The target is a bacterial thioesterase.

Target sequence: MTLDDLKPGLRHTETIRVGEAVAVPAQAQLFDPSTEMPPVFATAQMIAFVEWTCVHALAPYLAPGQRTVGTRVEMTHSAATPIGMIVTAEVELVEIDGRRFRFHARCRDEVETIGEGFHERMVIDHARFMERLARKRPR

Starting binder sequence: SVDFHFARDADGQLVDFSFRRDDDAESRRTAYKRLAKLRDYFAREGRLRDPEVIAKFERRLAELS

All structures and binding effects described here are computed, and would need to be confirmed by experiment.

The first variant swaps F to W at position 42, where the binder's helix rests against target H56. Predicted binding is essentially unchanged, so F42 stays. The tryptophan meets the same histidine and finds no new partner, which suggests that its larger ring adds little here.

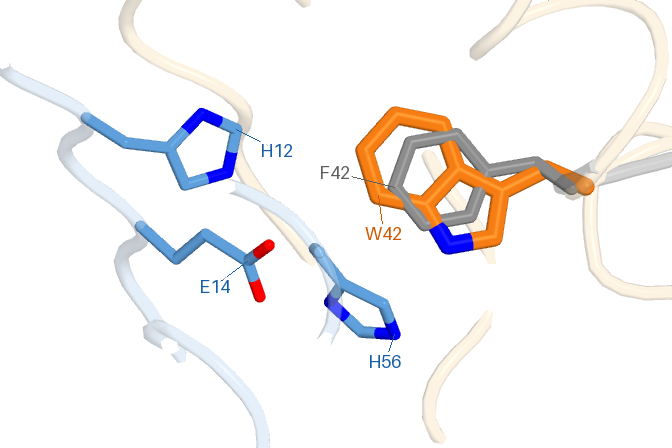
F to W at position 42, with the old side chain in gray, the new one in orange, and target H12, E14 and H56 in blue. Here and below, any dashes link polar atoms that lie close in one sampled model; the text counts only contacts that most of the models share.

In the binder's first strand, D3 lies against target R11 and forms a salt bridge with it. With D to L at position 3, the design ranks worse. Leucine still touches R11 but cannot pair with its positive charge, and the missing salt bridge is the likely cost.

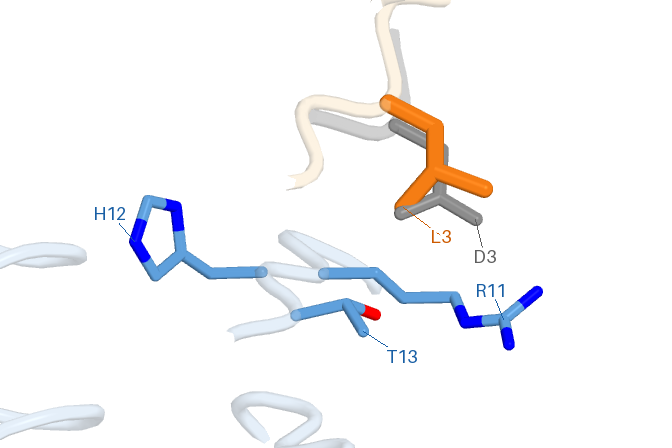
D to L at position 3, beside target R11, H12 and T13.

The next variant combines D to A at position 3, F to V at position 4, A to L at position 10 and K to R at position 37. Beforehand, D3 pairs with target R11, F4 makes a backbone hydrogen bond with target T13, loop residue A10 grazes target R17 and G19, and helix residue K37 rests on target P60. Predicted binding is reduced, and the set is dropped. V4 keeps the backbone bond, binder L10 leans on target R17, and R37 hydrogen bonds to the backbone of target M1 and P60. A3, however, hardly reaches R11. The lost salt bridge may outweigh the gains, although no single swap can be blamed.

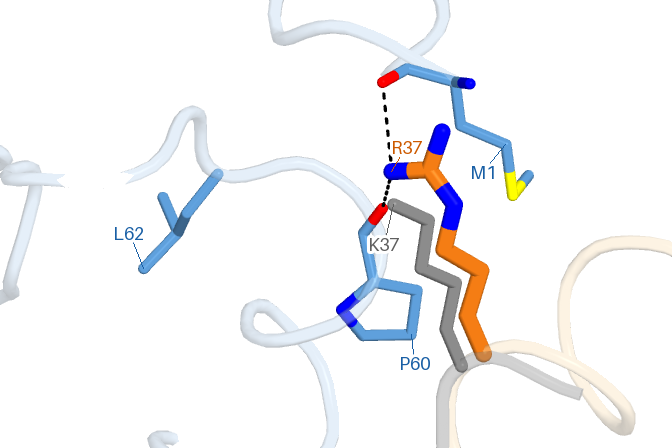
K to R at position 37, with target M1, P60 and L62.

A to I at position 7 alters a first-strand residue that only brushes target T15. This variant ranks better and becomes the best design so far. I7 now sits against T15, while binder H5 trades its packing on that threonine for a hydrogen bond. Isoleucine reaches farther than alanine, and its beta-branched shape suits a strand, so both features may help.

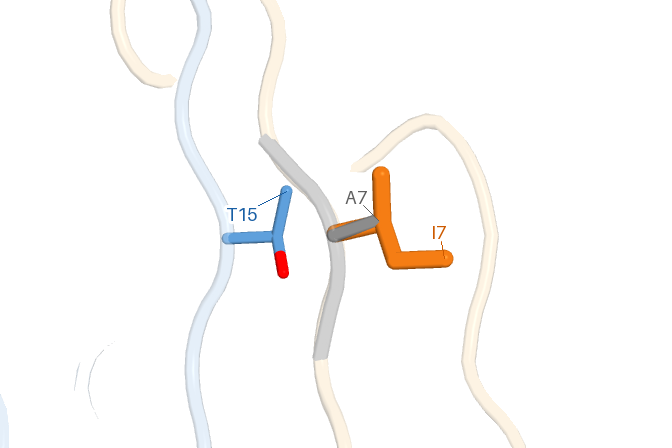
A to I at position 7, next to target T15.

Next door, binder R8 forms a salt bridge with target E14, pairs with the backbone of T15, touches I16 and hydrogen bonds to H56. Swapping R to K at position 8 improves predicted binding, and K8 is carried forward. Lysine gives up the bond to H56 and retains the rest. The contacts do not explain the gain, though they suggest that this bond is dispensable.

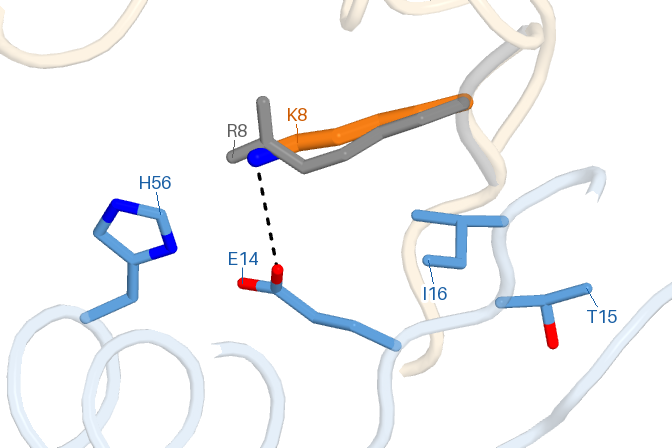
R to K at position 8, among target E14, T15, I16 and H56.

On the same strand, binder H5 lies across target T13 and E14 and hydrogen bonds to T15. H to Y at position 5 sharply diminishes predicted binding. Tyrosine holds on to T13 alone, and binder I7 loses its packing against T15. The longer side chain probably cannot place a polar group where histidine does, and the disturbance appears to spread along the strand.

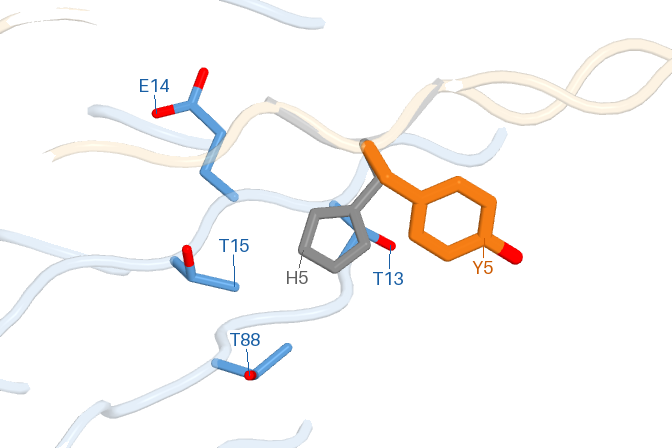
H to Y at position 5, with target T13, E14, T15 and T88.

K to R at position 37 now appears by itself, replacing the lysine that rests on target P60. The variant ranks about level with the best design so far and is not kept. Arginine touches target M1 and P60 and hydrogen bonds to their backbones. Such bonds may earn little when they merely replace bonds to water.

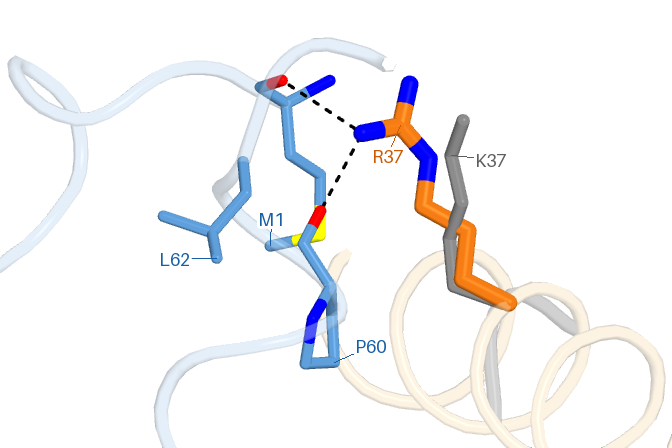
K to R at position 37, near target M1, P60 and L62.

S to T at position 18 changes a residue in the binder's second strand that has no lasting contact with the target. Predicted binding stays much the same, and S18 remains. Threonine makes no lasting contact either, so a neutral result is reasonable for this conservative swap.

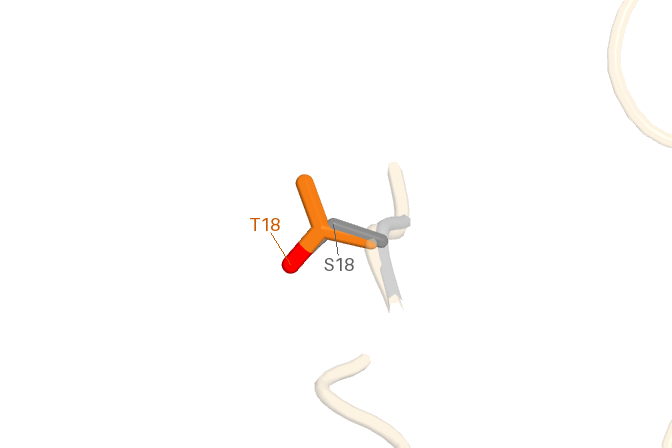
S to T at position 18, with no target residue near enough to be shown.

Another variant brings together K to F at position 8, K to L at position 33, K to R at position 37 and L to Y at position 38. K8 has its salt bridge with target E14 and its contacts with T15 and I16. Along the binder's helix, K33 touches target M1, K37 touches target P60, and L38 meets target H56 and P60. The combination ranks better, and all four swaps enter the best design so far.

F8 lays its ring against target E14 and I16 and makes backbone hydrogen bonds with T15 and R17. L33 stays on M1, and R37 again bonds to the backbone of M1 and P60. Y38 retains its predecessor's partners, reaches target H12, and hydrogen bonds to H12 and the backbone of H56. Meanwhile, binder R34 loses its contact with target Y61 and its bond to the backbone of R11. Broader aromatic packing could explain the gain, but the credit belongs to the group.

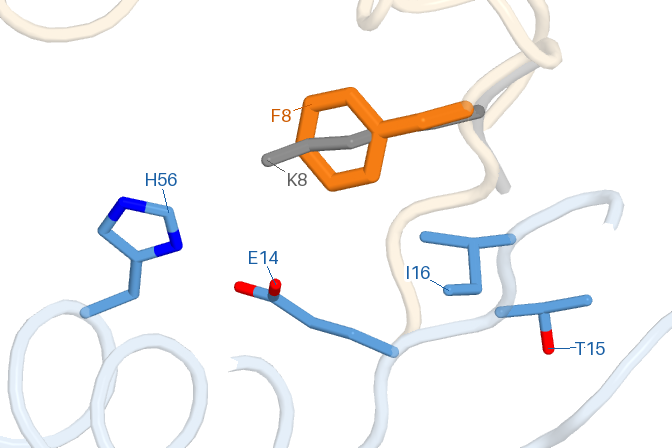
K to F at position 8, with target E14, T15, I16 and H56.

Y to F at position 38 removes the hydroxyl from the tyrosine that touches target H12, H56 and P60. Predicted binding is about unchanged, and Y38 is retained. Phenylalanine still meets H12 and P60, but the hydrogen bonds and the packing on H56 are gone. The hydroxyl therefore seems to contribute little overall, despite the bonds it makes.

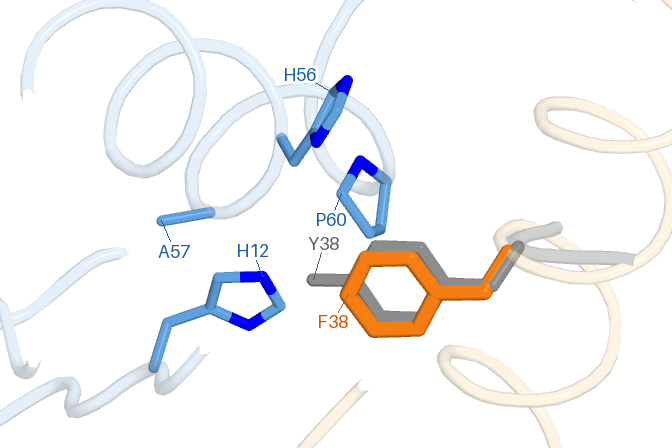
Y to F at position 38, among target H12, H56, A57 and P60.

Binder F4 engages the target through a backbone hydrogen bond with T13. After a swap of F to L at position 4, the design ranks worse. That bond survives, and binder R34 even regains its bond to the backbone of target R11, so the contacts offer no explanation. Perhaps the phenyl ring helps to support the binder's own fold.

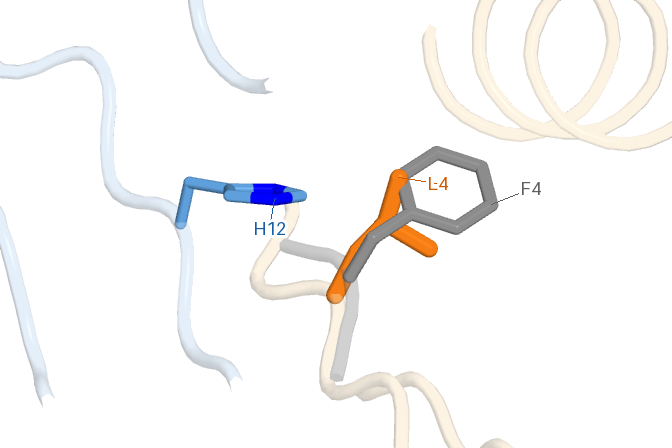
F to L at position 4, beside target H12.

The next variant carries D to T at position 3, H to D at position 5, F to W at position 8 and D to A at position 23. D3 pairs with target R11, H5 contacts target T13 through T15, F8 runs along target E14 through R17, and loop residue D23 has no stable target partner. Predicted binding is greatly reduced. T3 touches R11 without a salt bridge, and D5 keeps only T13. W8 hydrogen bonds to E14 and reaches target H56 but loses I16 and R17, while binder Y38 loses its bond to target H12. The changes at positions 3 and 5 echo earlier losses, and D5 may also be repelled by E14, but the individual effects cannot be separated.

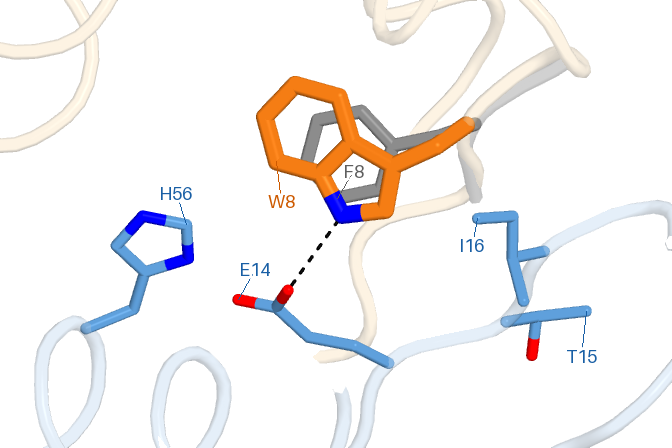
F to W at position 8, with target E14, T15, I16 and H56.

In the best design so far, helix residue R34 touches only target M1. R to Y at position 34 gives a variant that ranks far worse. Tyrosine keeps M1 and adds target P60 and Y61, while binder Y38 loses its packing on target H56. The rigid ring may crowd its neighbor one helical turn away, or the arginine's charge may matter in ways that its contacts do not reveal.

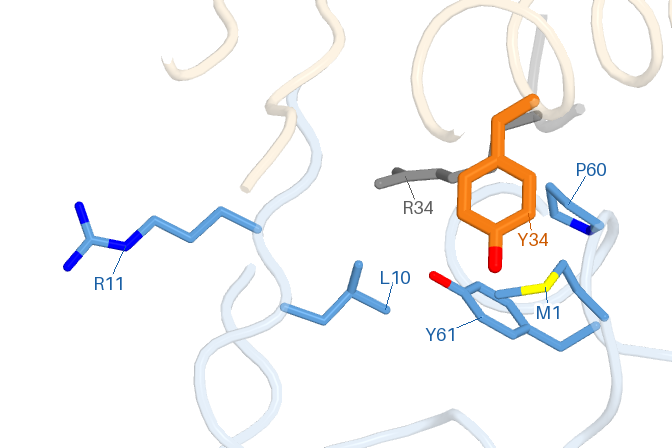
R to Y at position 34, with target M1, L10, R11, P60 and Y61.

A to E at position 10, L to I at position 33, Y to N at position 41 and F to T at position 42 are then made together. A10 skims target R17 and G19, L33 touches target M1, Y41 covers target H56 and A59, and F42 also rests on H56. Predicted binding falls steeply. E10 meets G19 and I33 keeps M1, but N41 scarcely reaches A59 and T42 has no lasting contact. Binder Y38 also loses its bond to the backbone of H56. Stripping the aromatic rings from around H56 is a plausible cause, though the other swaps may share in it.

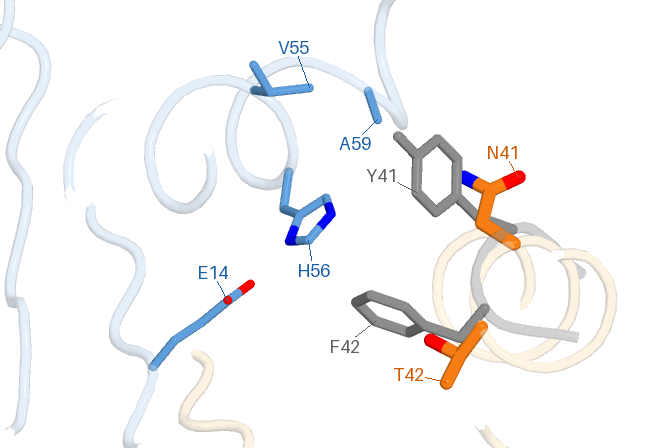
Y to N at position 41 and F to T at position 42, with target E14, V55, H56 and A59.

R to W at position 34 replaces the arginine that lies against target M1. The swap is predicted to diminish binding greatly. Tryptophan touches target M1, P60 and Y61, but binder L33 and R37 both lose hold of M1. As with tyrosine, the new ring gains contacts while its neighbors lose them, which points to a poor fit for bulky rings, a need for the positive charge, or both.

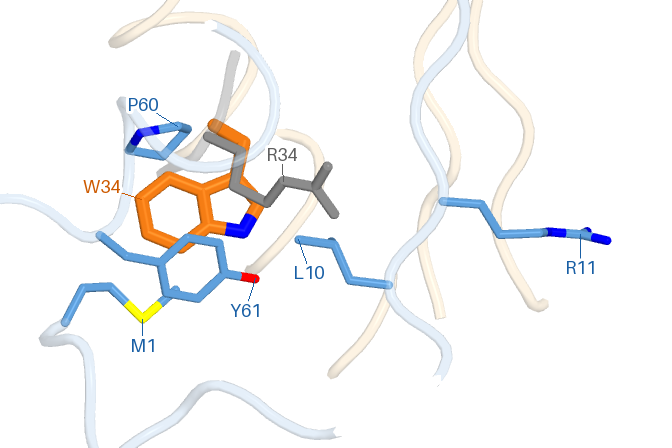
R to W at position 34, near target M1, L10, R11, P60 and Y61.

H to T at position 5 puts a small polar residue in place of the histidine that spans target T13, E14 and T15. The variant ranks worse. Threonine touches only T13, and binder I7 again comes away from T15. The penalty is milder than with tyrosine, but the same contacts disappear, suggesting that histidine offers a particular mix of reach and hydrogen bond geometry.

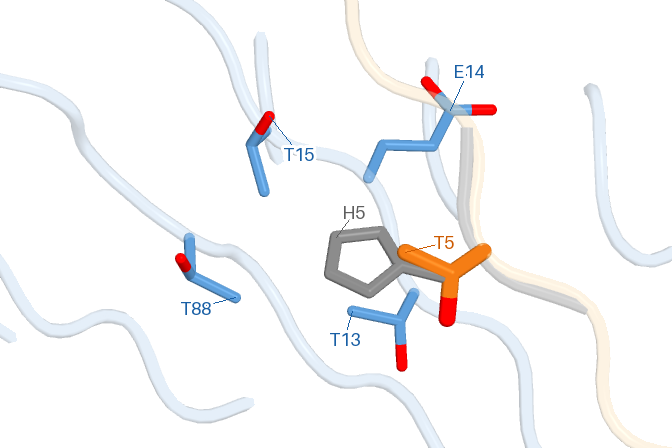
H to T at position 5, beside target T13, E14, T15 and T88.

Binder R37 lies against target M1 and P60 and bonds to their backbones. With R to H at position 37, predicted binding holds about steady, and R37 stays. Histidine lets go of M1, rests on target A59 and P60, and hydrogen bonds to the backbone of A59. Lysine, arginine and histidine all touch P60, which may be why they perform alike.

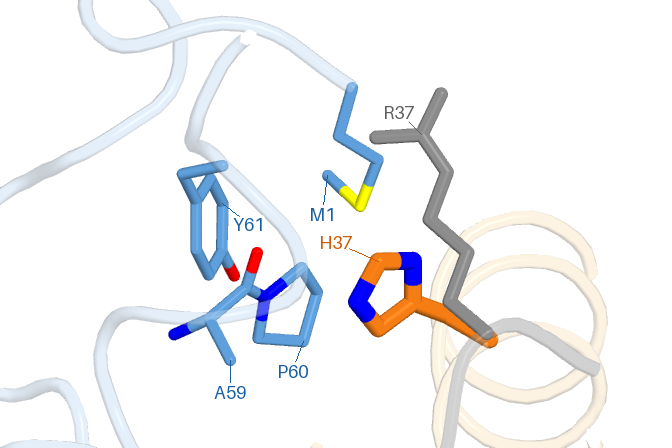
R to H at position 37, with target M1, A59, P60 and Y61.

The best design overall carries A to I at position 7, R to F at position 8 (by way of K), K to L at position 33, K to R at position 37 and L to Y at position 38. It ranks far better than the start, and its interface is predicted with confidence.

Final binder sequence: SVDFHFIFDADGQLVDFSFRRDDDAESRRTAYLRLARYRDYFAREGRLRDPEVIAKFERRLAELS

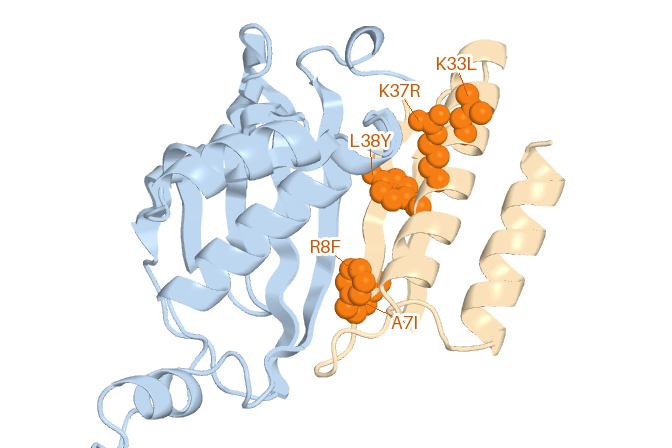
The whole final complex, with the target in pale blue, the binder in pale orange, and side chains that differ from the start as orange spheres.

For this target, the predictions favor a binder strand that pairs with the backbone of target T13, T15 and R17 through binder positions 4, 6 and 8. Along that strand, they favor aspartate at position 3 opposite target R11, phenylalanine over leucine at position 4, histidine at position 5 to hydrogen bond with T15, and isoleucine at position 7 to pack against it. At position 8, lysine ranks above arginine, and phenylalanine serves in the best combination, so a salt bridge to target E14 appears optional.

On the binder's helix, the favored design sets aromatic rings at positions 38, 41 and 42 against the patch formed by target H12, H56, A59 and P60, with leucine at position 33 and arginine at position 34 beside target M1. Position 38 accepts tyrosine or phenylalanine, position 42 phenylalanine or tryptophan, and position 37 lysine, arginine or histidine. The predictions argue against removing the charge at position 3, replacing the histidine at position 5 or placing a large ring at position 34, and, less certainly, against small polar residues at positions 41 and 42.